The target is response regulator rcp1 from Sporocytophaga, possibly a single domain of it: MDSLIDSMVKFKNVLLVDDDYVSNFIADHLLTKLDLCENLTFCRNGDEALKYLKSAGDDFPEVIFLDINMPVMDGFEFIETFQRLNLDKKKTRIIIYTSSFSPKDLEVLKNIGFNDFIIKPLTEEKLMNVLKLFSTN

The starting binder is a nanobody (VHH) of 117 residues: EVQLVESGGGLVQTGGSLRLSCTASGSLSRFFLMGWYRQVPGTQYELVAGIDSGGNTIYEDSVKGRFTISRDNAKNTLYLQMNSLKPEDTGMYYCAGQVYVVTKRSWGQGTQVTVSS

The target's site includes a helical face with Tyr21, Phe25, Asp28, His29 and Thr32, a strand running from Asn39 to Cys43, and nearby Arg44, Glu48, Tyr52 and Asp59. Residues are numbered sequentially along each chain, with no antibody numbering scheme. All structures and outcomes here are computed, and none has been checked by experiment. The starting sequence, which the model cannot place confidently on the target, is the first working design.

## Step 1: K104G

What happens when K104G removes a long, charged side chain from the binder's CDR3?

Result: Predicted binding is much stronger, and the edit is kept. The binder now has a defined pose, with Gly104 grazing the target's Asn39, Leu40 and Thr41. Losing the side chain may let the loop lie close to this strand.

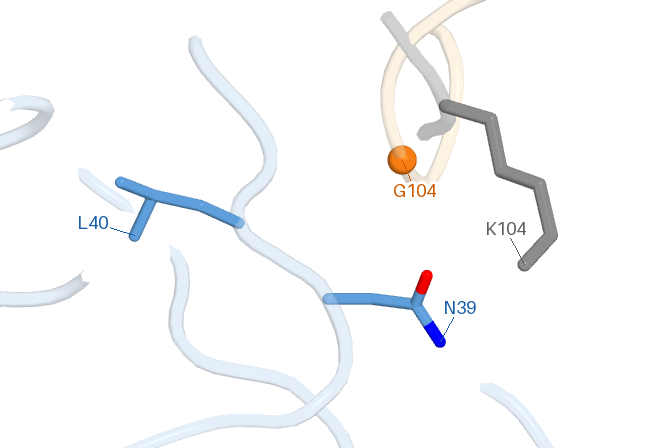
K104G near the target's Asn39 and Leu40, with the old side chain gray, the new one orange and target residues blue. In every panel, a dashed line is a polar contact in that particular model; some don't hold up in repeat predictions, and the text doesn't count them.

## Step 2: F32Y

How does the binder respond to F32Y, which adds a hydroxyl to a CDR1 ring?

Result: The modelled interaction gets much weaker, so Phe32 stays. Its ring rests against the target's Tyr21 and Phe42, whereas the tyrosine variant has no reliable pose. A polar group may be hard to accommodate among these aromatic rings.

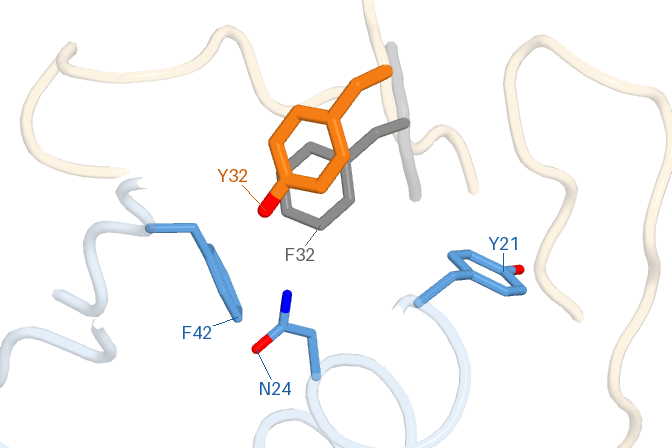
F32Y with the target's Tyr21, Asn24 and Phe42.

## Step 3: G104L

What does G104L do by placing a hydrophobic side chain in CDR3?

Result: It is predicted to diminish binding sharply and is dropped. Glycine lightly touches the target's Asn39 to Thr41, but with leucine the binder cannot be placed with confidence. Since uncharged leucine also fares badly, bulk seems a likelier obstacle than lysine's charge.

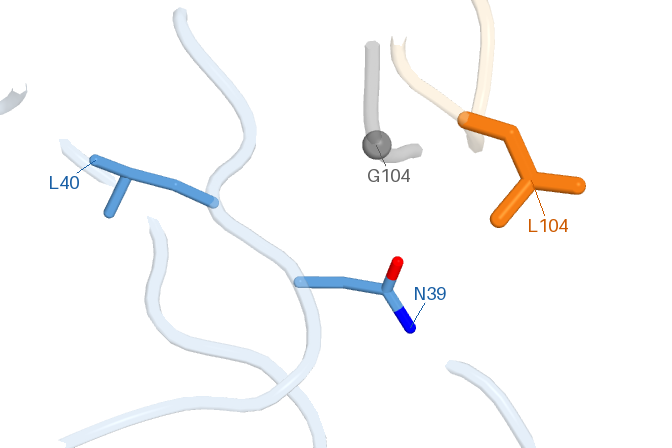
G104L laid onto the earlier design's pose, beside the target's Asn39 and Leu40.

## Step 4: Y100V

Y100V trades a CDR3 ring for a small branched side chain. What follows?

Result: The variant is a poorer predicted binder, and Tyr100 remains. Tyrosine spans the target's Tyr21, Phe42, Cys43 and Arg44, while valine meets only Arg44 and Glu48. Other contacts shift, with the binder's Phe32 moving from the target's Tyr21 to Arg44. Valine probably covers too little of this surface.

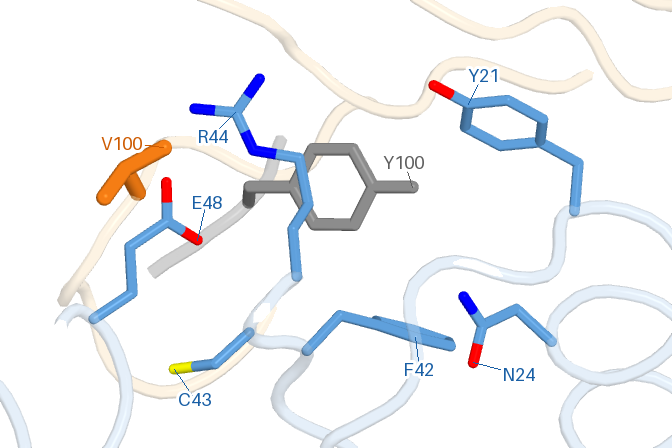
Y100V with the target's Tyr21, Phe42, Cys43, Arg44 and Glu48.

## Step 5: R105L

What is the effect of R105L, which swaps a positive charge in CDR3 for a hydrophobic group?

Result: Predicted binding is far weaker, and the edit is discarded. Arg105 forms a salt bridge with the target's Asp28 and a hydrogen bond to its Thr32. Leucine can make neither, and no dependable pose remains.

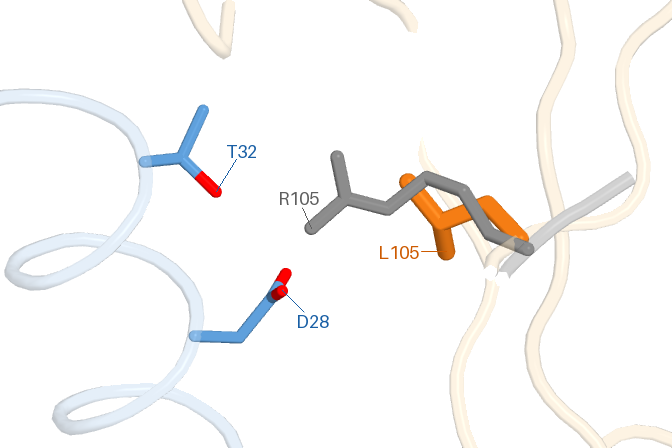
R105L with the target's Asp28 and Thr32.

## Step 6: R105N

How does a neutral, polar residue fare at that position, in R105N?

Result: This too is predicted to weaken binding greatly, so arginine stays. The pose again becomes uncertain. Asparagine can form hydrogen bonds, but it lacks the charge and probably the reach to replace arginine at the target's Asp28.

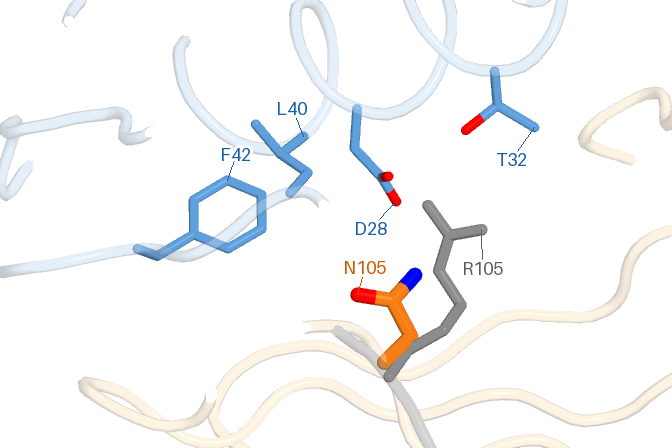
R105N with the target's Asp28, Thr32, Leu40 and Phe42.

## Step 7: V101A

What comes of V101A, which trims a CDR3 side chain to a methyl group?

Result: The modelled interaction gets stronger, and Ala101 joins the working design. Like valine, it hydrogen-bonds backbone to backbone with the target's Phe42 and lies against Glu48, though it loses contact with Tyr52. The binder's Gly104 gains a backbone hydrogen bond to the target's Thr41, suggesting that the loop settles closer to the strand.

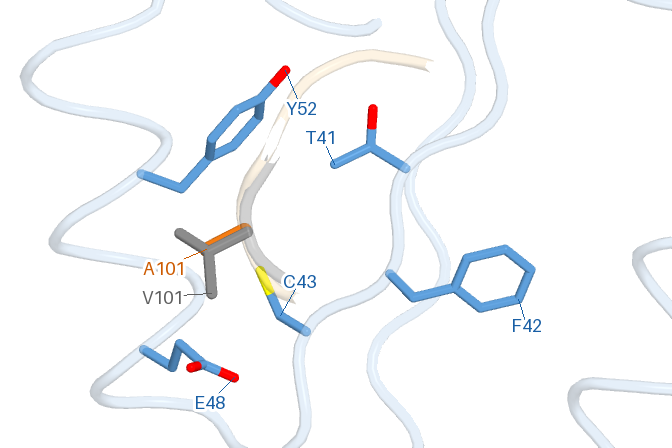
V101A with the target's Thr41, Phe42, Glu48 and Tyr52.

## Step 8: I51A

What does shortening a CDR2 side chain with I51A do?

Result: Predicted binding is about the same, and Ile51 is retained. Either residue only brushes the target's Phe25, so this side chain appears to contribute little to the interface.

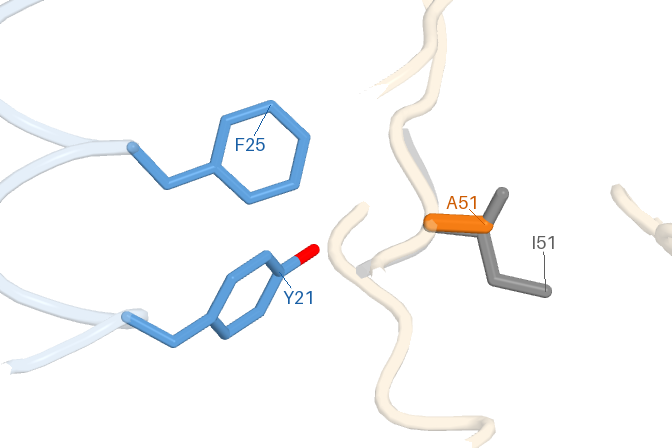
I51A with the target's Tyr21 and Phe25.

## Step 9: G104L

With Ala101 now in place, how does G104L fare?

Result: It gives a far poorer predicted binder and is set aside. Glycine's backbone hydrogen bond to the target's Thr41 gives way to a faint touch on Asn39, and the binder's Arg105 loses its hydrogen bond to the target's Thr32. Leucine may push the loop away from the strand.

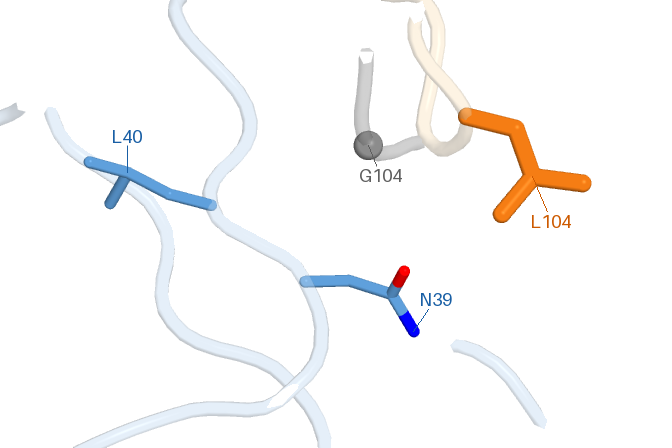
G104L beside the target's Asn39 and Leu40.

## Step 10: I58S

I58S puts a small polar residue in place of a hydrophobic one in CDR2. What is the outcome?

Result: The edit is predicted to boost binding and is carried forward. Isoleucine contacts the target's Phe25, while serine meets both Phe25 and Tyr21. The binder's Leu47 gains contact with the target's Phe25 and Asp28, which the binder's Leu33 leaves for Tyr21. The smaller residue seems to allow a closer fit to the helix, even though Arg105 of the binder gives up its hydrogen bond to the target's Thr32.

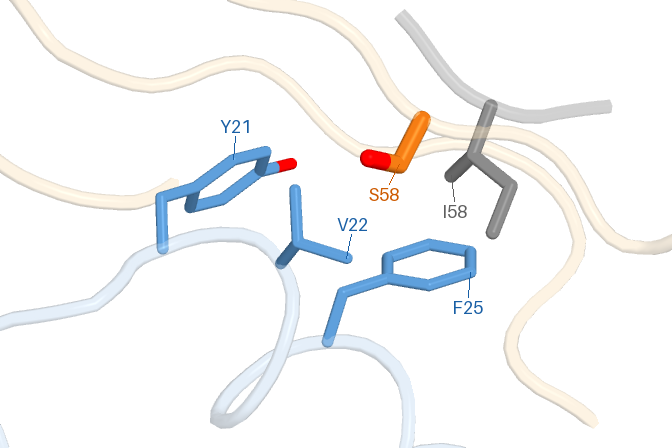
I58S with the target's Tyr21, Val22 and Phe25.

## Step 11: R105K

What happens when R105K exchanges one positive CDR3 residue for another?

Result: The modelled interaction is essentially unchanged, and the working design keeps arginine. Lysine preserves the salt bridge with the target's Asp28. Taken with leucine and asparagine, this points to a long, positively charged side chain as the requirement.

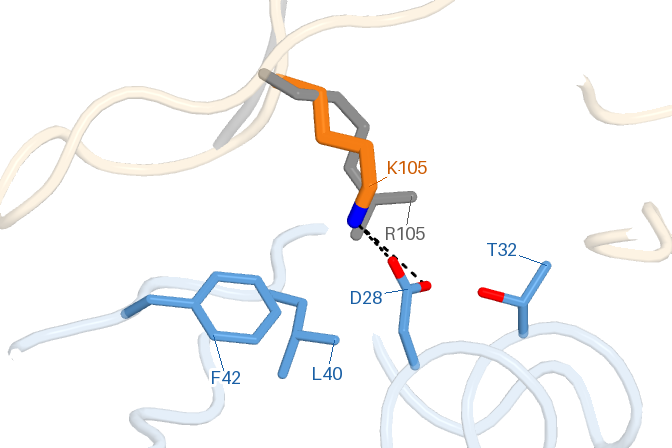
R105K with the target's Asp28, Thr32, Leu40 and Phe42.

## Step 12: S58T

What does an extra methyl group in CDR2 do, in S58T?

Result: Predicted binding is weaker, so serine stays. Threonine touches the target's Phe25 but not Tyr21, and the binder's Leu33 and Leu47 largely revert to their earlier contacts. The bond from the binder's Arg105 to the target's Thr32 returns without compensating. Threonine and isoleucine both branch near the backbone, which may hinder the fit that serine allows.

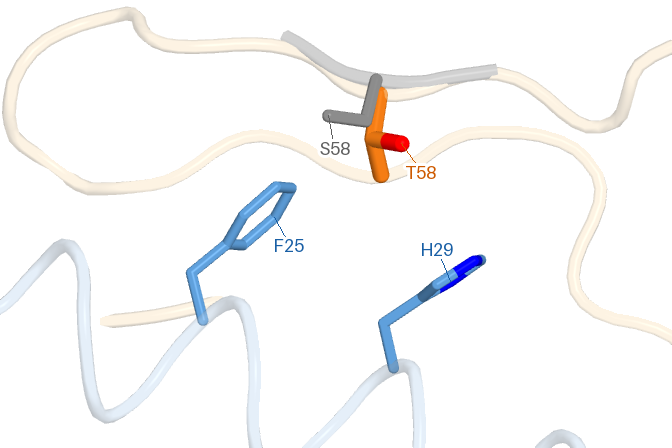
S58T with the old binder laid onto the new pose, near the target's Phe25 and His29.

## Step 13: A101F

How does the binder take A101F, which adds an aromatic ring to CDR3?

Result: The modelled interaction gets far weaker, and Ala101 is kept. Both residues make the backbone hydrogen bond to the target's Phe42 and lie against Glu48, so the contacts do not explain the drop. Crowding is plausible, given that alanine also outperforms valine.

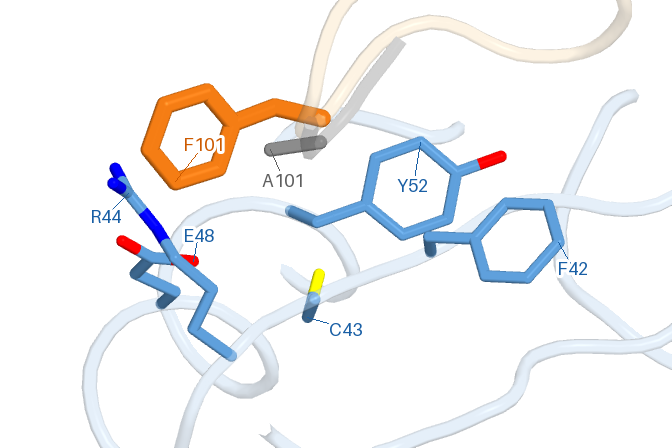
A101F with the target's Phe42, Cys43, Arg44, Glu48 and Tyr52.

## Step 14: G104N

What is the effect of a modest polar side chain in CDR3, in G104N?

Result: It is predicted to weaken binding, less severely than leucine, and is not adopted. Asparagine just grazes the target's Asn39 and lacks glycine's backbone hydrogen bond to Thr41. Polarity apparently does not make up for the added bulk.

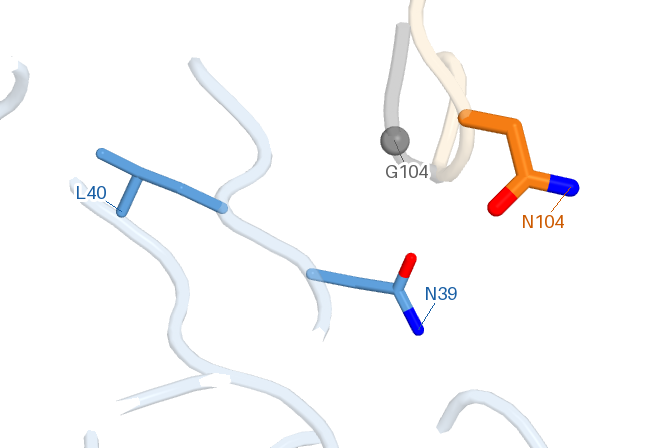
G104N beside the target's Asn39 and Leu40.

## Step 15: G50R

G50R introduces a long, positive side chain into CDR2. How does the design respond?

Result: It becomes a poorer predicted binder, so Gly50 remains. Arginine lies against the target's Phe25 and forms a salt bridge with Asp28, but glycine's backbone hydrogen bond to Tyr21 disappears. The binder's Leu47 loses its contact with the target's Asp28 and its backbone hydrogen bond to His29, which the binder's Glu60 also leaves. These losses seem to outweigh the new bridge and a restored bond from the binder's Arg105 to the target's Thr32.

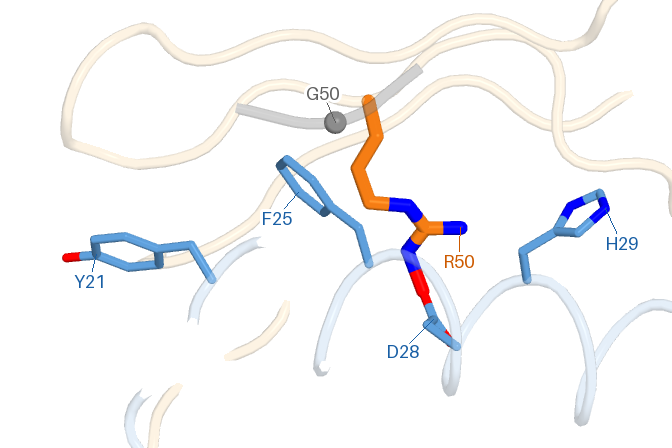
G50R with the target's Tyr21, Phe25, Asp28 and His29.

## Step 16: G104W

What follows when G104W places the largest side chain in CDR3?

Result: Predicted binding is much weaker, and glycine stays. The backbone hydrogen bond to the target's Thr41 is lost, and tryptophan finds no lasting contact. The binder's neighboring Thr103 also parts from the target's Asp59, suggesting that the bulk displaces this stretch of loop.

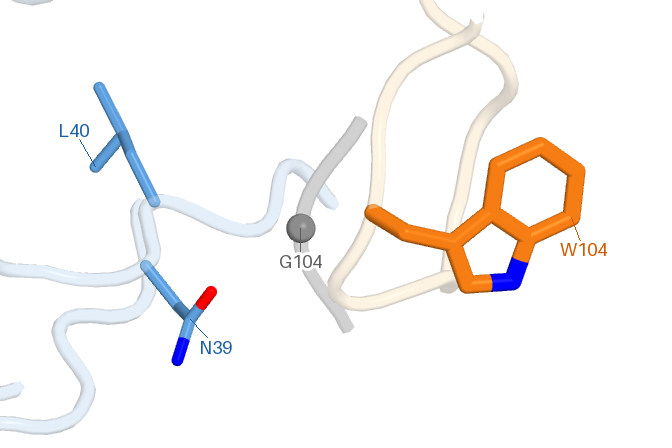
G104W beside the target's Asn39 and Leu40.

## Step 17: T57E

What does adding a negative charge to CDR2 with T57E do?

Result: It makes no clear difference to predicted binding, and Thr57 is retained. Threonine and glutamate both merely skim the target's Tyr21, as might be expected at the edge of an interface.

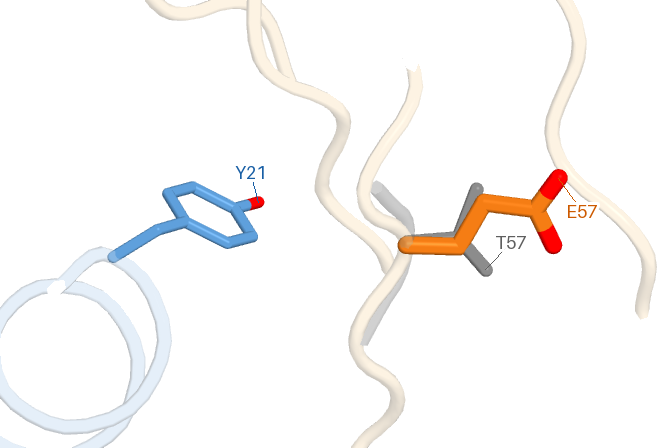
T57E with the target's Tyr21.

## Step 18: Y100T

How does Y100T fare, replacing a CDR3 ring with a small polar group?

Result: The edit is predicted to diminish binding and is dropped. Tyrosine covers the target's Phe42, Cys43 and Arg44, while threonine holds no stable contact. The binder's Ala101 also loses its backbone hydrogen bond to the target's Phe42, and new contacts from the binder's Phe32, Gln98 and Arg105 do not compensate. As with valine, the ring's broad surface seems to be missed.

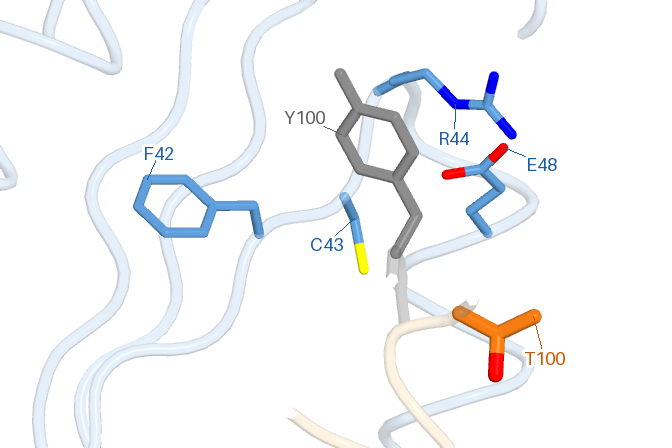
Y100T with the target's Phe42, Cys43, Arg44 and Glu48.

## What the target wants

The best design overall carries V101A+K104G+I58S. It has a confidently modelled interface and is a far better predicted binder than the start.

Its sequence is: EVQLVESGGGLVQTGGSLRLSCTASGSLSRFFLMGWYRQVPGTQYELVAGIDSGGNTSYEDSVKGRFTISRDNAKNTLYLQMNSLKPEDTGMYYCAGQVYAVTGRSWGQGTQVTVSS

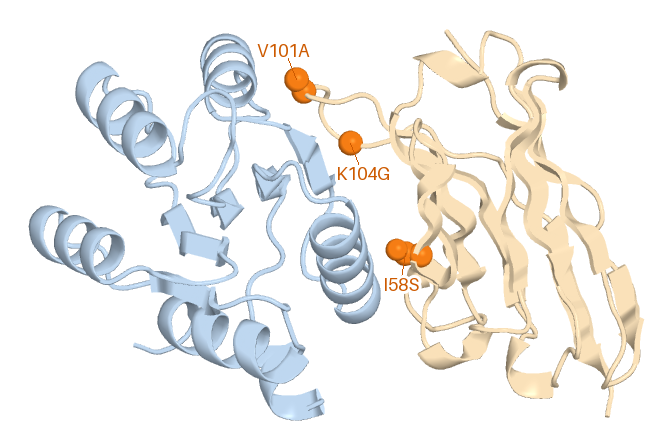
The final complex, with the target pale blue, the binder pale orange and side chains that differ from the start as orange spheres.

The predictions favor a CDR3 that lies close to the target's strand, with Ala101 and Gly104 making backbone hydrogen bonds to its Phe42 and Thr41. Beside them, the binder needs a broad ring such as Tyr100 over the target's Phe42 to Arg44, and arginine or lysine at 105 to pair with the target's Asp28. The binder's Gln98 and Thr103, never varied, add hydrogen bonds to the target's Leu40 backbone and to its Tyr52 and Asp59, respectively.

Along the helix, the predictions favor small binder residues, Gly50 and Ser58, which appear to leave room for Leu33 and framework Leu47 to meet the target's Tyr21, Phe25 and His29. Binder positions 51 and 57 tolerate the edits tried. The changes to avoid in the binder are any side chain at 104, added bulk at 50, 58 or 101, a small residue at 100, a neutral one at 105, and a hydroxyl on Phe32.